The target is an RNase H type-1 domain-containing protein from Brassiceae.

Target sequence: MIVGSSYSITICRKPFALLAMARRDSPPNFAQDSCTIEFDGASRGNPGRAGAGAVLRAPDNTVLFRSREGLGSATNNVAEYRALNLGLETALNNGFRNVRVQGDSQLVCKQQVQGEWRTHHPKMAELCGQAQGLMSQFDSCDIQHVPREFNSEADAQASRATNLAQGESQYDNAGRGYGRRGY

Starting minibinder: NEKEKKEEIEFFKGMYKGLEKSLNLFKELLKQFPPGSEESKEILKLYNKVLKNAQKALEKIEELKKQ

The two are predicted to dock like this:
Amino acid sequence: MIVGSSYSITICRKPFALLAMARRDSPPNFAQDSCTIEFDGASRGNPGRAGAGAVLRAPDNTVLFRSREGLGSATNNVAEYRALNLGLETALNNGFRNVRVQGDSQLVCKQQVQGEWRTHHPKMAELCGQAQGLMSQFDSCDIQHVPREFNSEADAQASRATNLAQGESQYDNAGRGYGRRGY
Amino acid sequence: NEKEKKEEIEFFKGMYKGLEKSLNLFKELLKQFPPGSEESKEILKLYNKVLKNAQKALEKIEELKKQ
């Protein structure tokens, strides 16, 4: 385990993720509990070497957090769905209660907004259920499709993540005063 | 048709399986806090929100099976 920074190669953040709920008992501060999540998946082939990326921004568009995860071999759609869930997990882990989710994935946005997409891919249905489980944990969660040019930083995280081992995740805390102290 | 119905059933089974992962995480987290604590109350509130969605998926599966 790497110590001394806000990122880790392991999944040692599982208890830390759920500790975000306990942080709700801390004295209030003036940081906002709202953010925008940008997500994107990348793969080198379909299927191919894949990665998930997410970026969290404050309401003034300041980048607060960057997350990325290596997926091994996956399709584009699996990578994009995992990236949605990565962004939602990152927001929950950092105490955000109100999120706006943005991505350029027609499939993900359609399924989460309309609930009408059918698939015979069990992995996709499972990721969709995980997304709904995560989304229900926010006070508000809204999903919005955006054109690709407005999703470039999440795309960069996903592209970098294709070089990570399957299950390897990385996380940067770039922001301050928006709800979380560094640990 | 029967093919579309089978596909829709498999979709909701997958969705339930994904929701179940969240439910299991909340069950494990509850073990780490005293019953009646503020942490336990908050975790139970979130558990019940996710449980409601999981029950909707199961109900949809049963609805589809009745034809």

All structures and binding effects here are computed predictions, presumably reasonable but not measured.

## Step 1: Positions 15, 22 and 25

With M to L at position 15, S to M at 22 and L to E at 25, predicted binding trails that of the starting binder, our baseline. The original residues only graze the target, M15 near target A125, C128, G129 and Q132. The variant cannot be placed reliably, leaving the cause open.

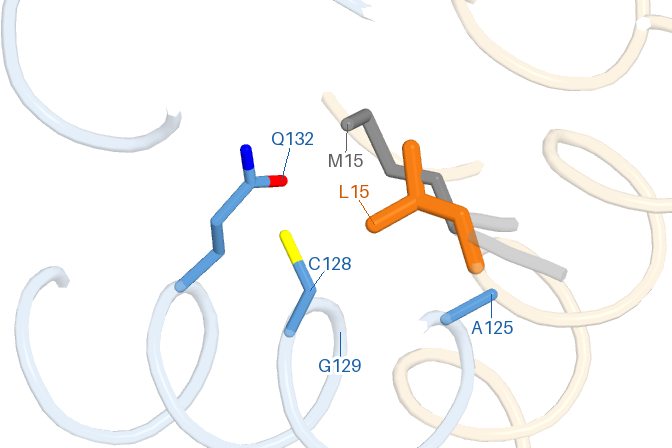
M to L at position 15, with the old side chain gray, the new one orange, and target A125, C128, G129 and Q132 blue. The close-ups each come from a single predicted structure, whose polar contacts are dashed; the discussion ignores those that don't recur across predictions.

## Step 2: Positions 8, 15, 42 and 49

A variant with E to A at position 8, M to E at 15, E to D at 42 and K to Q at 49 is predicted to engage the target less strongly than the baseline. Binder K49 originally hydrogen-bonds to the backbone of target S136. Disturbing that bond or burying a charge at 15 could be costly, but the new contacts are uncertain.

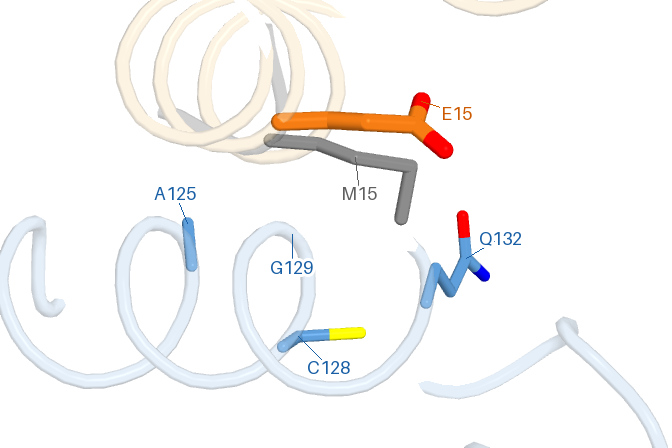
M to E at position 15, overlaid on the baseline pose beside target A125, C128, G129 and Q132.

## Step 3: Position 22

Modeling suggests that S to M at position 22 alone loosens binding. Binder S22 lightly touches target G133 and Q137. Glycine lets helices approach closely, so a long methionine may not fit, although no dependable pose confirms this.

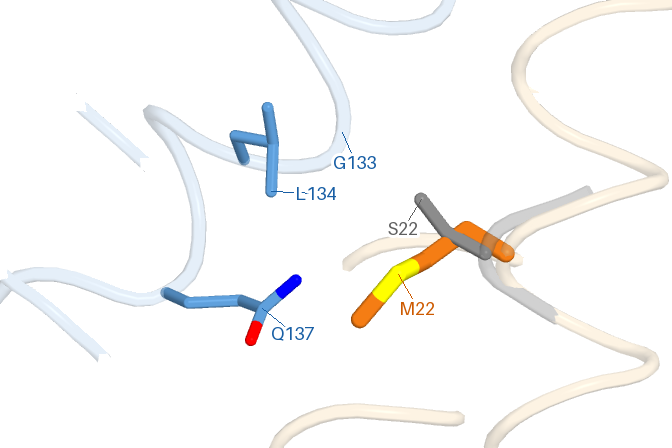
S to M at position 22, overlaid on the baseline pose beside target G133, L134 and Q137.

## Step 4: Position 46

Predicted binding after L to S at position 46 is weaker. Binder L46 rests against target Q137, whereas the variant has no clear placement. Small, polar serine probably cannot replace that packing.

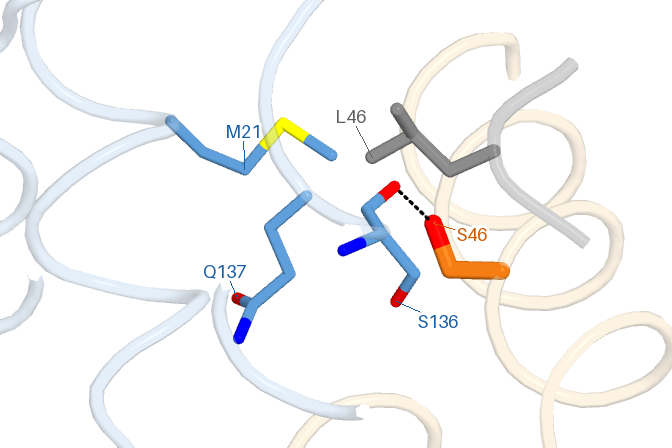
L to S at position 46, with target M21, S136 and Q137.

## Step 5: Positions 4, 22 and 39

With E to K at position 4, S to D at 22 and E to R at 39, computed binding falls below the baseline's. Binder E4 has no lasting contact, and E39 brushes target A22. The new pose is unresolved, but a charge beside target G133 is a plausible liability.

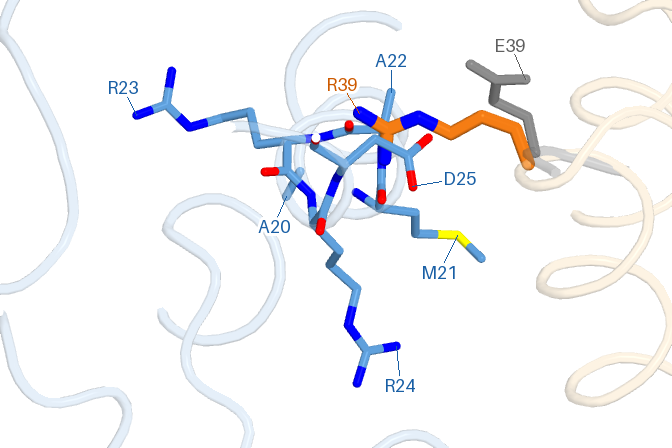
E to R at position 39, overlaid on the baseline pose beside target A20 through D25.

## Step 6: Positions 18, 29 and 39

A variant with G to A at position 18, L to V at 29 and E to A at 39 is expected to hold the target less firmly than the baseline. Binder G18 lies near target G129, where even a methyl group might crowd the helices, and L29 meets target L18. Without a reliable pose or separate mutations, the cause stays unknown.

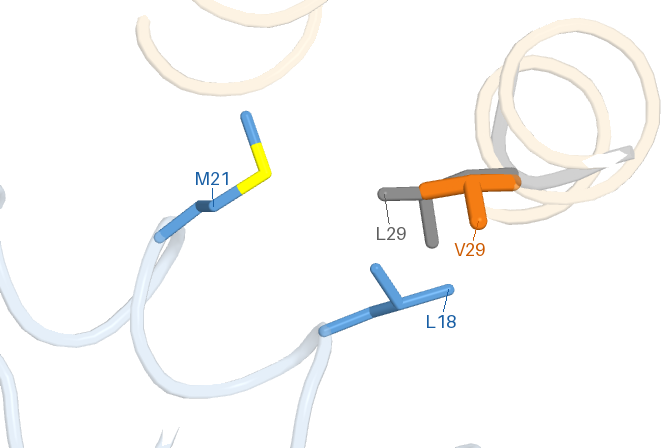
L to V at position 29, overlaid on the baseline pose beside target L18 and M21.

## Step 7: Position 46

The model suggests that L to I at position 46 loosens binding. Leucine's contact with target Q137 gives way to an uncertain pose. Isoleucine is equally large but branches nearer the backbone, so shape apparently matters here. The starting binder remains the baseline.

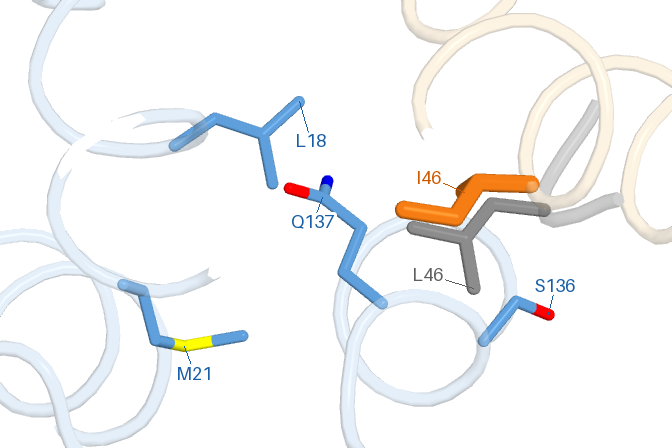
L to I at position 46, with target L18, M21, S136 and Q137.

## Step 8: Positions 11, 15 and 25

After F to W at position 11, M to L at 15 and L to E at 25, predicted binding is far stronger, and all three mutations carry forward. Binder W11 keeps phenylalanine's contacts with target T119 and A125, while its larger ring also reaches Q111, M124 and C128. Binder L15 settles against target C128 and G129, which methionine only grazed, and position 25 trades a faint contact with target K14 for packing against F16.

The broader aromatic surface is a likely contributor. However, step 1, which shares the other two mutations, also alters position 22, so it does not isolate tryptophan's effect.

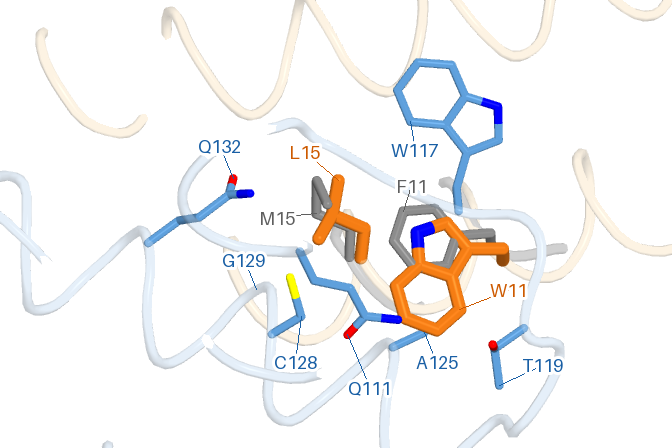
F to W at position 11 and M to L at 15, with target Q111, T119, A125, C128 and G129.

## Step 9: Position 29

With L to G at position 29, predicted binding surpasses the baseline's, and glycine is kept. Leucine's packing against target A17 and L18 dwindles to a light touch on A17. Binder F26 also loses target A17, and binder E39 and E42 lose target M21. These contact losses do not explain the gain.

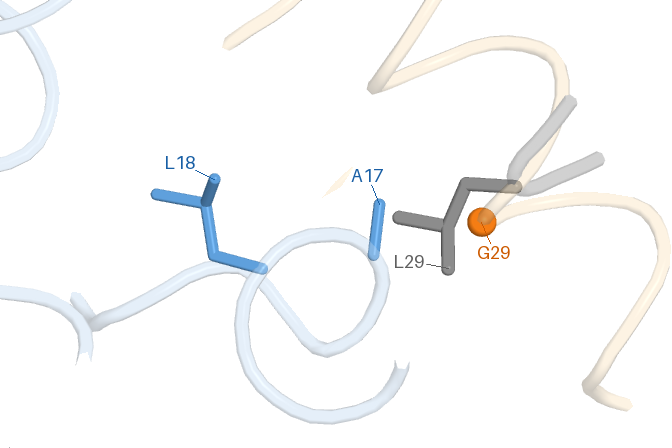
L to G at position 29, with target A17 and L18.

## Step 10: Positions 18, 19, 42 and 46

A variant with G to P at position 18, L to Q at 19, E to W at 42 and L to V at 46 is predicted to engage the target far less strongly than the baseline. It has no trustworthy pose. Proline may distort the first helix just where binder L19 meets target G129 and Q132, while the mutations at 19 and 46 each remove a packing leucine.

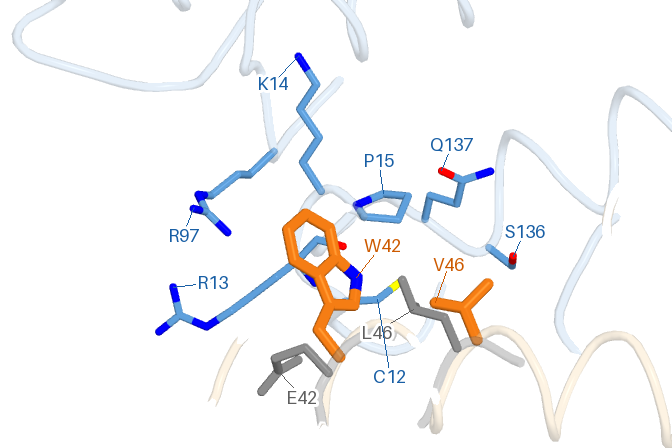
E to W at position 42 and L to V at 46, overlaid on the baseline pose with target C12 through P15, S136 and Q137.

## Step 11: Position 42

The modeled complex suggests that E to R at position 42 leaves binding essentially unchanged, so the baseline stands. Glutamate has no persistent partner, and the longer arginine only skims target M21 through R24, perhaps too loosely to matter.

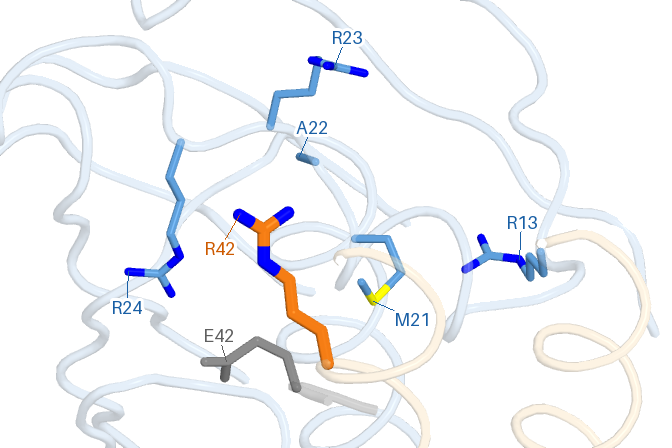
E to R at position 42, with target R13 and M21 through R24.

## Step 12: Positions 22, 25 and 46

Computed binding after S to A at position 22, E to R at 25 and L to T at 46 is far weaker. In the baseline, S22 fits against target G133, E25 grazes target A17, and L46 leans on target Q137. The variant's contacts are unresolved, but the loss is consistent with a preference for leucine at 46.

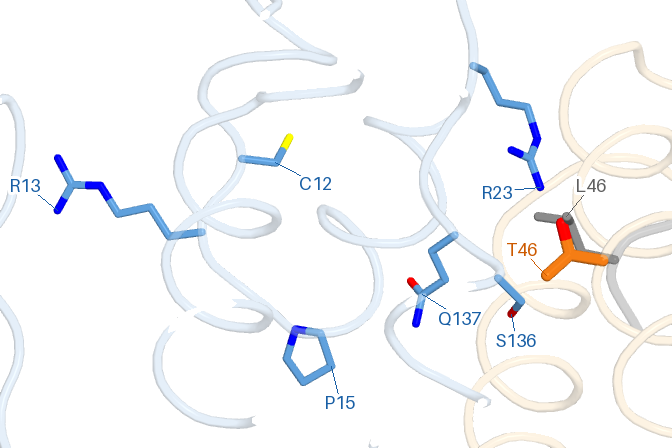
L to T at position 46, with target residues including R23, S136 and Q137.

## Step 13: Positions 8, 11 and 43

With E to W at position 8, W to Q at 11 and I to Y at 43, predicted binding lags far behind the baseline's. Binder E8 and I43 make little or no contact, whereas W11 covers target T119, M124 and A125. Losing that ring is the likeliest cause, although no reliable pose or single mutation confirms it.

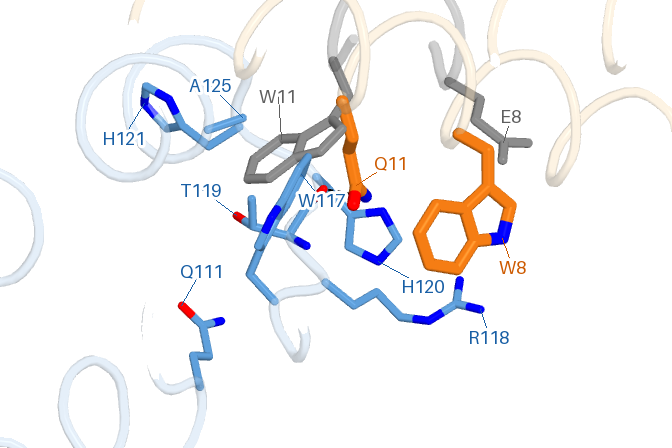
W to Q at position 11 and E to W at 8, with target Q111, W117 through H121, and A125.

## Step 14: Positions 8, 21, 25 and 49

A variant with E to D at position 8, K to A at 21, E to Y at 25 and K to R at 49 is predicted to engage the target about as strongly as the baseline, and is not kept. In a shifted pose, D8 hydrogen-bonds to target W117 and Y25 lies against target P15 and L18. Binder R49 retains target S136, adding a hydrogen bond to the F138 backbone and a salt bridge with D139. Position 21, however, loses target Q130, so gains and losses may cancel.

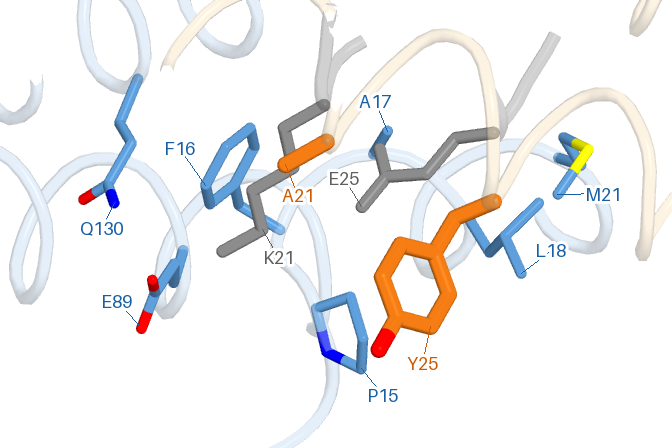
E to Y at position 25 and K to A at 21, with target P15 through L18 and Q130.

## Step 15: Positions 29, 41, 42 and 53

The modeled complex suggests that G to A at position 29, K to E at 41, E to R at 42 and N to L at 53 together tighten binding, and all are kept. Binder A29 nestles against target L18, while R42 lies along target A22 and R24, hydrogen-bonding to their backbones. Binder L53 brushes target Q132 and S136, and position 41 still lacks a partner.

The pose also shifts, bringing binder W11, F26 and F33 against target Q111, L18 and R23, respectively. Because arginine alone is neutral in step 11, the gain probably depends on at least one accompanying mutation.

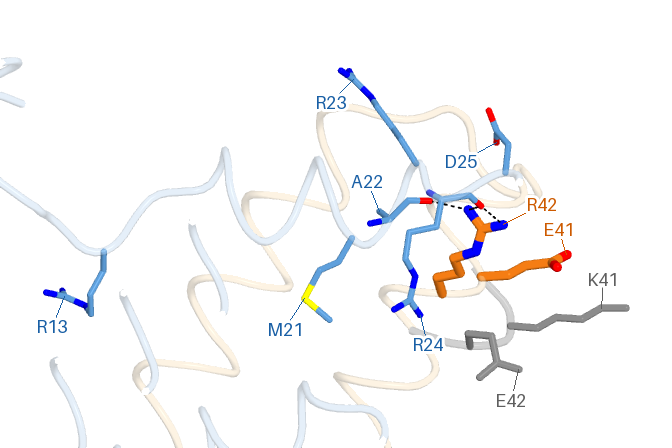
E to R at position 42 and K to E at 41, with target R13 and M21 through D25.

## What the predictions favor

The best design comes from step 15, with far stronger predicted binding than the start: NEKEKKEEIEWFKGLYKGLEKSLNEFKEALKQFPPGSEESERILKLYNKVLKLAQKALEKIEELKKQ

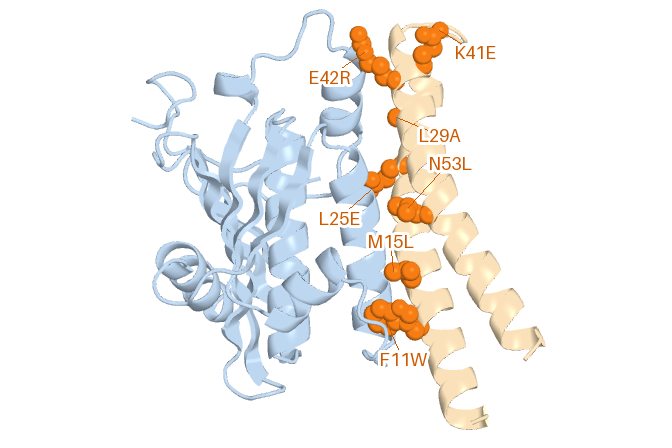
The final complex, with the target pale blue, the binder pale orange, and side chains that differ from the start as orange spheres.

The predictions favor a large aromatic residue at binder position 11, with tryptophan spanning target Q111, T119, M124, A125 and C128. Leucines at 15 and 19 continue the packing around target G129, and small G18 and S22 appear to suit the close approach of the helices. Leucine at 46 meets target Q137, while a long, basic side chain at 49 donates a hydrogen bond to the target's S136 backbone.

A second patch, around target L18 through R24, accepts a small residue at binder position 29, phenylalanines at 26 and 33, and, in this context, arginine at 42. Nearby, binder E25 forms a salt bridge with target R13.

Single mutations argue against methionine at 22 and against serine or isoleucine at 46. Combined mutations suggest, less certainly, avoiding loss of the ring at 11, acidic residues at 15 or 22, and proline at 18.